# Substitution trials on a minibinder against hybrid signal transduction histidine kinase L

The target is hybrid signal transduction histidine kinase L from Geobacteraceae, and the sequence used here may represent a single domain of it.

Target sequence: MDLHKCLIVDDEELARETLSLLLTGVECEMAKDGNEAVAKFEKSLDDGNRFDLVFLDIVMPELNGHETGKALRKREKDRNIPVGERTKIVMLTALNSPNDVMESMMSSQSSAYLVKPVEPQKLRETLSKIGLKIPK

Starting binder, a helical miniprotein of 85 residues: SEEEVILFIKILIKKVKNKKIKKIAKEFVKAVKNGESIGKLKKLLKEAQDVYDKTDFKDDEDETVAEFLVDNIASLLNLVEEENQ

The site on the target combines hydrophobic and polar surfaces. Target M102 and M106 project from a helix toward binder helices 1 and 4, while target P82 and V83 meet binder helix 3. The site also includes the target's basic residues R73, K77, R86 and K129, along with Q109 and Y113.

All structures here are modeled, and every effect on binding is a computed estimate without experimental testing. Each trial makes substitutions in the parent sequence, meaning the best binder so far.

## Trial 1

The substitutions are D to E at position 59 and T to V at position 64. Binder D59 lies in a loop with no stable target contact, and T64 in helix 4 rests against target M106. The pair is predicted to diminish binding, so the parent sequence stands. The variant cannot be placed reliably on the target, leaving no contacts to explain the result.

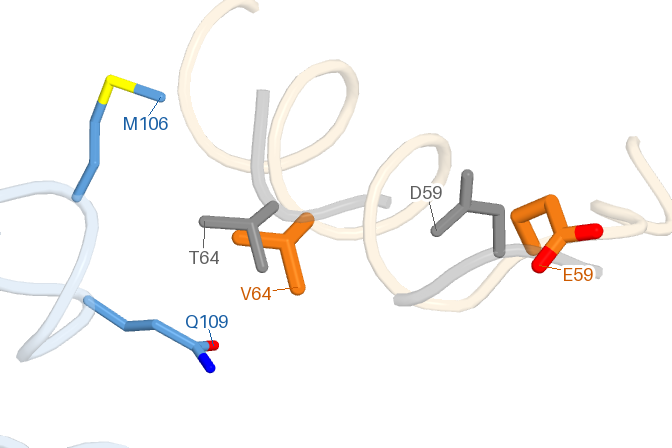
T to V at position 64 and D to E at position 59, with old side chains in gray, new ones in orange, and target M106 and Q109 in blue. Here and below, any dashes link polar atoms that lie close in one sampled model; some don't hold up in repeat predictions, and the text doesn't count them.

## Trial 2

Helix 4 receives E to L at position 67. Binder E67 forms salt bridges with target R73 and R86, lies against R86, and hydrogen-bonds to target Q109. The variant is predicted to bind far more tightly and becomes the parent sequence.

Binder L67 packs against target Q109, which gains a hydrogen bond from binder T64. Binder D71 loses its salt bridge to target R86. One interpretation is that this position is partly buried, so stripping water from a carboxylate costs more than its salt bridges repay.

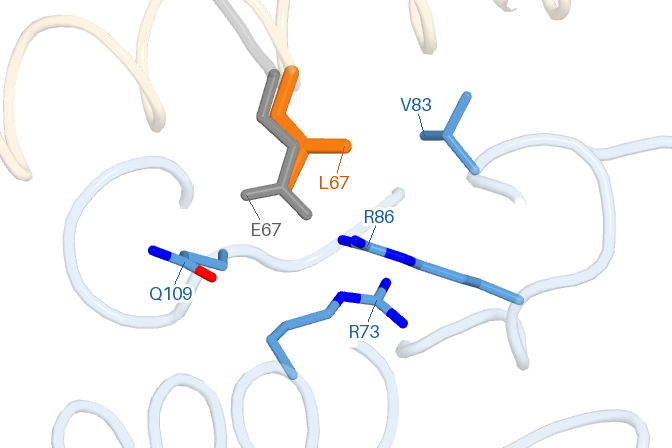
E to L at position 67, with target R73, V83, R86 and Q109.

## Trial 3

The substitution is A to D at position 74, a helix 4 position with no persistent target contact. It is predicted to be advantageous and is carried forward. Binder D74 forms a salt bridge with target K88, and this new charge pairing probably accounts for the gain. Elsewhere, binder E4 adds packing against target Y113, while binder T64 loses its hydrogen bond to target Q109 and binder V65 loosens from target M106.

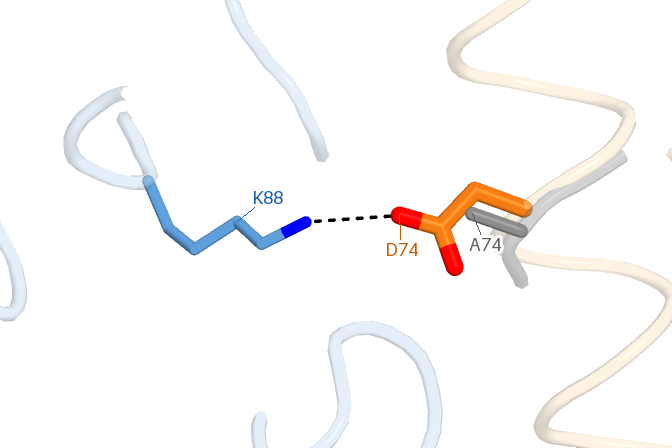
A to D at position 74, with target K88.

## Trial 4

This trial makes S to Q at position 75, where the serine sits against target K129. Binding is predicted to be weaker, and serine stays. Binder Q75 hydrogen-bonds to the backbone of target S111 and touches target I130, but binder E4 loses target Y113 and binder I11 loses target M102. The longer side chain may win local contacts at the expense of helix 1.

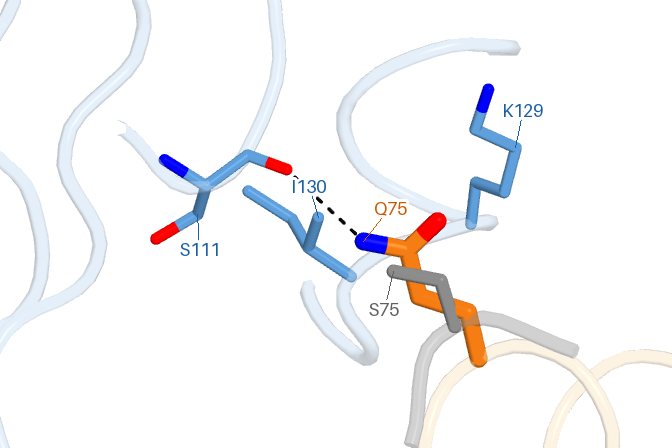
S to Q at position 75, with target S111, K129 and I130.

## Trial 5

In helix 3, Y to A at position 52 removes a ring that leans on target V83. The substitution is predicted to be tolerated, with no clear gain, and is not kept. Binder A52 only grazes target V83 and binder Q49 loses it, while binder L67 now packs there. The leucine may compensate for the missing ring.

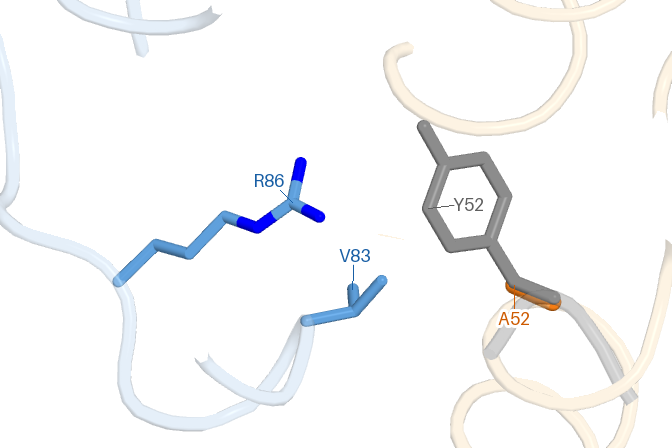
Y to A at position 52, with target V83 and R86.

## Trial 6

Q to F at position 49 accompanies N to H at position 78. Binder Q49 touches target V83, and binder N78 lies against target K129 and hydrogen-bonds to its backbone. Predicted binding is about the same, so the parent sequence is retained. Binder F49 covers target V83 and G84, and binder H78 contacts target K129, I130 and G131 without the hydrogen bond. Added packing may roughly balance that loss.

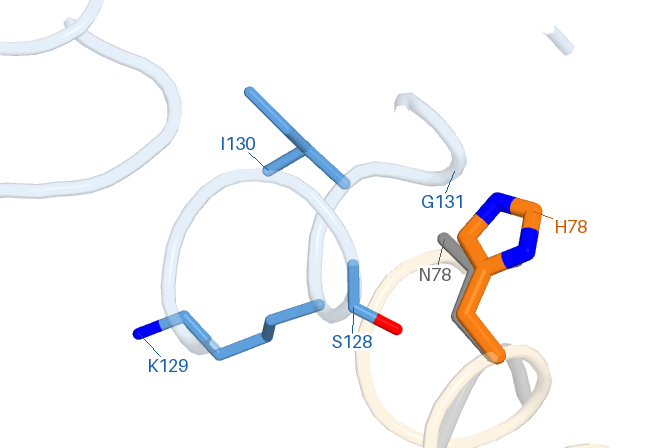
N to H at position 78, with target S128, K129, I130 and G131.

## Trial 7

The substitutions are Y to D at position 52 and T to W at position 64, whose original side chains meet target V83 and M106, respectively. Together they are predicted to be severely damaging, and both are dropped.

Binder D52 makes no lasting contact, while W64 spreads over target M105, M106 and Q109 and hydrogen-bonds to the backbone of target S110. The binder shifts: helix 1 picks up target P98, but binder E4 leaves target Y113 and binder Q49 leaves target V83. The bulky indole, the charge near a valine, or both could be responsible.

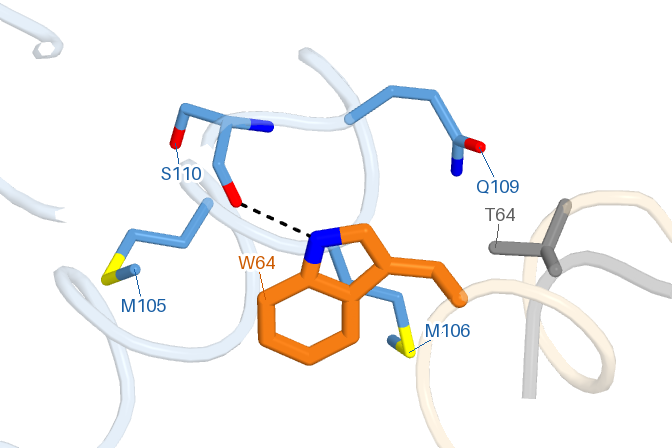
T to W at position 64, with target M105, M106, Q109 and S110.

## Trial 8

T to Y at position 64 replaces the threonine resting on target M106, this time as a single substitution. The variant is predicted to bind more weakly and is set aside. Binder Y64 contacts target K70 and Q109, hydrogen-bonding to the latter, but no longer packs against target M106. Threonine's compact shape seems to fit beside the methionine better than a long aromatic side chain does.

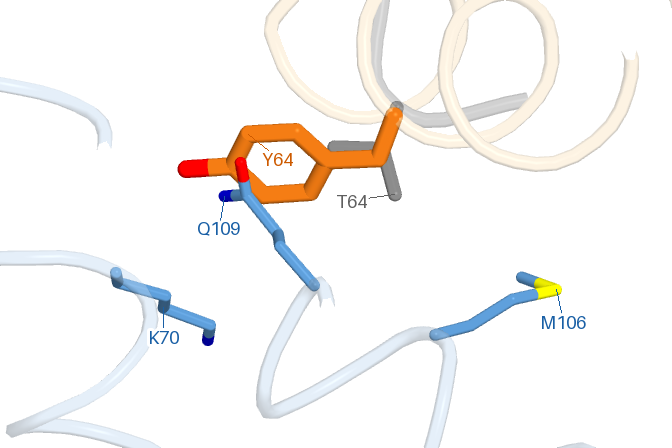
T to Y at position 64, with target K70, M106 and Q109.

## Trial 9

E to Q at position 63 is paired with V to I at position 65. Binder E63 lies along target K77 and forms a salt bridge with it, whereas binder V65 hardly reaches target M106. The pair is predicted to diminish binding sharply, and the parent sequence stands.

Binder Q63 and I65 make only marginal contact with those same partners. Binder E4 loses target Y113, although binder D71 regains its salt bridge to target R86. Removing the charge at position 63 is the likelier cause, but this trial does not separate the two substitutions.

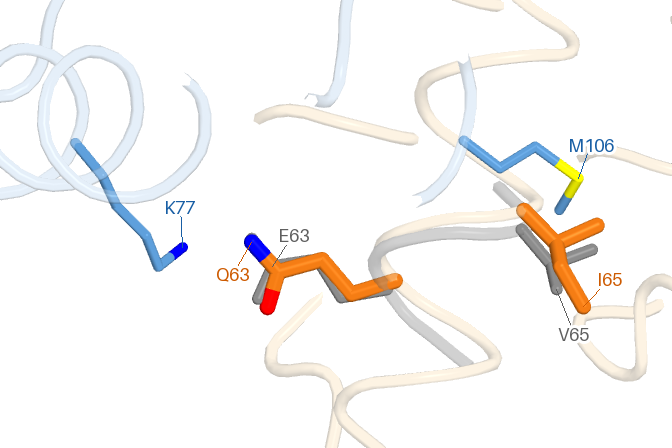
E to Q at position 63 and V to I at position 65, with target K77 and M106.

## Trial 10

The substitution is D to F at position 53 in helix 3. Binder D53 sits against target P82 and V83 and hydrogen-bonds to the V83 backbone. The change is predicted to be highly damaging and is discarded. No dependable bound arrangement emerges, so the cause is uncertain, though a phenylalanine side chain cannot supply such a hydrogen bond.

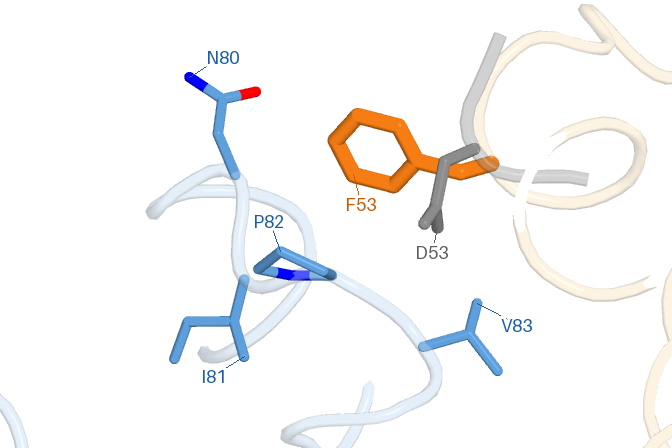
D to F at position 53, with target N80, I81, P82 and V83.

## Trial 11

This trial combines L to F at position 7 in helix 1 with N to Q at position 72 in helix 4. Neither original residue contacts the target consistently. The combination is predicted to boost binding, and both substitutions enter the parent sequence.

Binder F7 packs against target P98, binder Q72 brushes target S111, and binder V65 regains its packing with target M106. Aromatic rings often sit well against proline, which offers a plausible explanation, but neither substitution is tested alone.

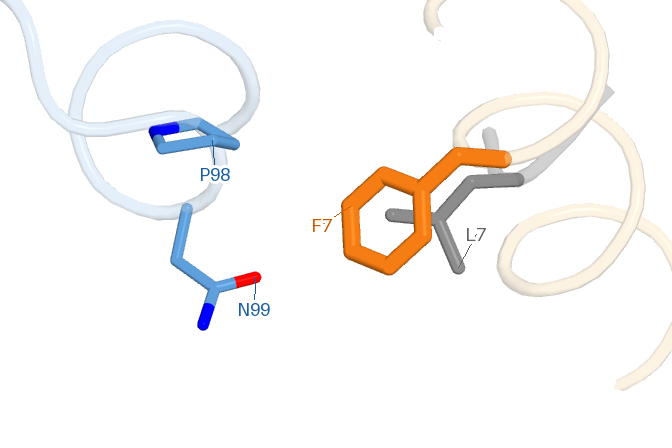
L to F at position 7, with target P98 and N99.

## Trial 12

D to L at position 53 replaces the aspartate that contacts target P82 and V83 and bonds to the V83 backbone. The variant is predicted to bind much more weakly, so aspartate stays. Binder L53 scarcely meets target V83, and helix 1 contacts rearrange, with binder E4 losing target Y113 and binder F7 losing target P98. Since leucine and phenylalanine both fare badly, the backbone hydrogen bond probably matters more here than hydrophobic surface.

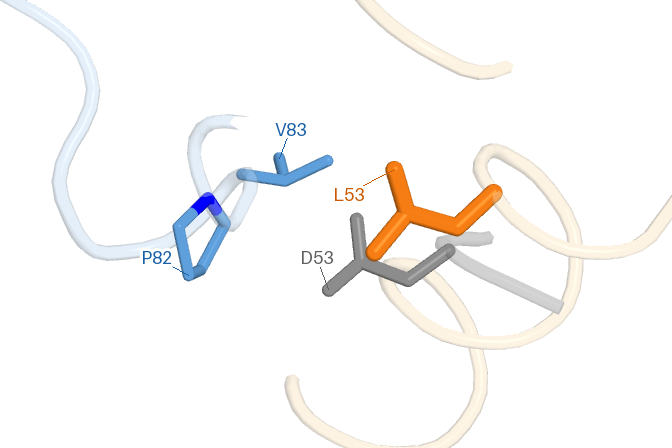
D to L at position 53, with target P82 and V83.

## Trial 13

The substitutions are L to S at position 67 and N to Y at position 78. Binder L67 rests on target Q109, and binder N78 holds target K129 through packing and a backbone hydrogen bond. The pair is predicted to be damaging and is not adopted.

Binder S67 only skims target V83, R86 and Q109, and binder T64 and V65 lose their packing with target M106. Binder Y78 contacts target K129, I130 and G131, as histidine does in the tolerated pair of trial 6. That resemblance points tentatively to the loss of leucine as the cause.

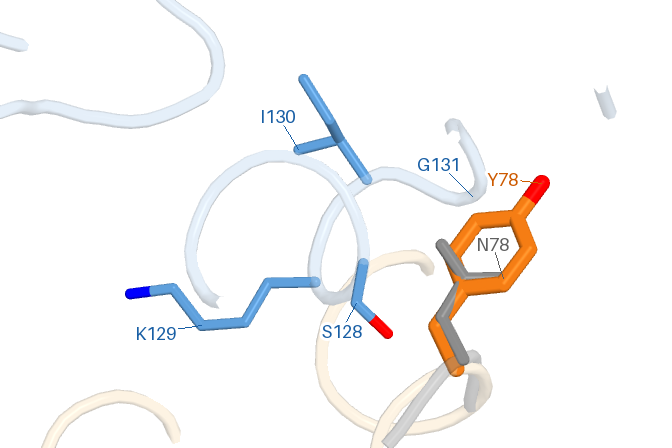
N to Y at position 78, with target S128, K129, I130 and G131.

## Trial 14

Y to F at position 52 comes with F to V at position 68. Binder Y52 touches target V83, and binder F68 spans target M102, M105 and M106. This variant is predicted to bind more tightly and becomes the parent sequence.

Binder F52 keeps target V83, while binder V68 packs only against target M106. In helix 1, binder F8 gains target P98 and Y113, and binder L12 gains target M102. A smaller residue at position 68 may let helix 1 settle closer, though removing the hydroxyl at position 52 could also contribute.

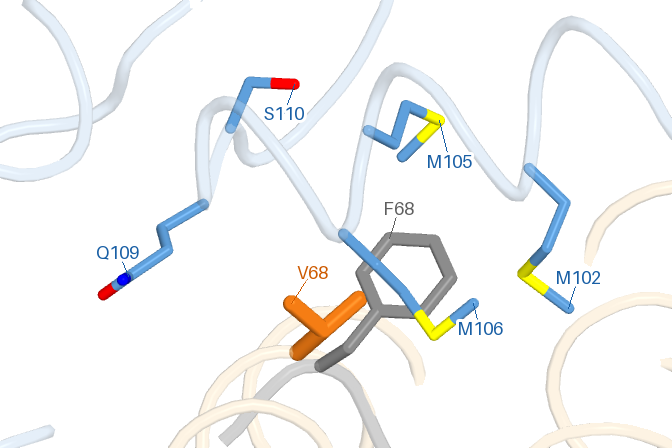
F to V at position 68, with target M102, M105, M106, Q109 and S110.

## Trial 15

Q to E at position 49 joins V to Y at position 68, replacing residues that lie against target V83 and M106, respectively. The pair is predicted to diminish binding greatly, and neither substitution is kept.

Binder E49 still meets target V83, and binder Y68 covers target M102, M105 and M106. However, binder F7 and F8 lose target P98, and binder E4 stops packing against target Y113. This fits the idea that a ring at position 68 crowds helix 1, although the new charge at position 49 may share the blame.

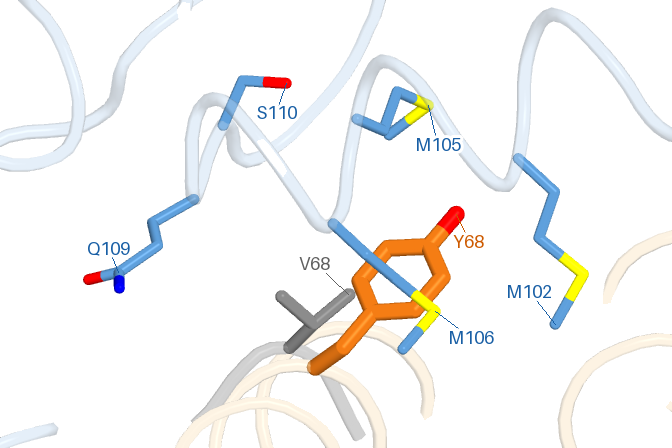
V to Y at position 68, with target M102, M105, M106, Q109 and S110.

## Trial 16

The substitutions are D to K at position 59 and V to I at position 65. Binder D59 has no regular target partner, and V65 just grazes target M106. They are predicted to be tolerated, with binding essentially unchanged, and the parent sequence is retained. Binder K59 and I65 are equally peripheral, which probably explains the neutral result. Tolerance of isoleucine here also strengthens the suspicion that position 63 drives the loss in trial 9.

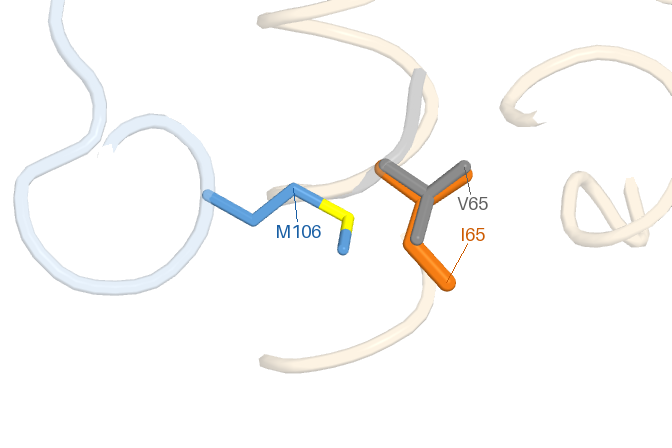
V to I at position 65, with target M106.

## The resulting design

The best design comes from trial 14 and is predicted to bind far more tightly than the starting binder, with a confidently modeled interface. It carries L to F at position 7, Y to F at position 52, E to L at position 67, F to V at position 68, N to Q at position 72 and A to D at position 74.

Final sequence: SEEEVIFFIKILIKKVKNKKIKKIAKEFVKAVKNGESIGKLKKLLKEAQDVFDKTDFKDDEDETVALVLVDQIDSLLNLVEEENQ

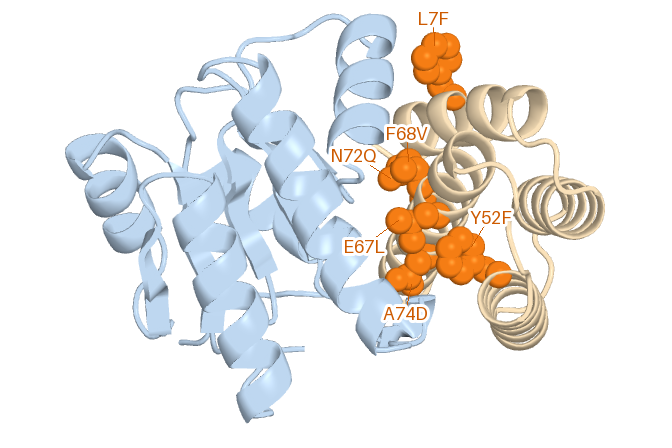
The whole final complex, with the target in pale blue, the binder in pale orange, and side chains that differ from the start as orange spheres.

## What this target wants from a binder

The predictions favor hydrophobic coverage of target P98, M102 and M106, supplied by binder F7, F8, I11 and L12, with compact T64 and V68 alongside. They favor leucine over glutamate at binder position 67, against target R73 and Q109. Support for binder F7 and V68 comes only from paired substitutions.

Around this core, the favored design places specific polar groups. Binder D53 bonds to the backbone of target V83, binder E63 pairs with target K77, binder D71 with target R73 and K88, and binder D74 with target K88. Hydrogen bonds link binder E4, Q72, N78 and E82 to target Y113, S111, K129 and S128, respectively. Binder position 52 tolerates alanine, and positions 59 and 65 show some latitude.

The predictions argue against hydrophobic replacements at binder position 53, large rings at 64 and glutamine in place of serine at 75. Less directly, they disfavor neutralizing position 63 or placing a ring at 68. Several variants predicted to bind more weakly gain local contacts while loosening helix 1, so a new contact is best judged together with what it displaces.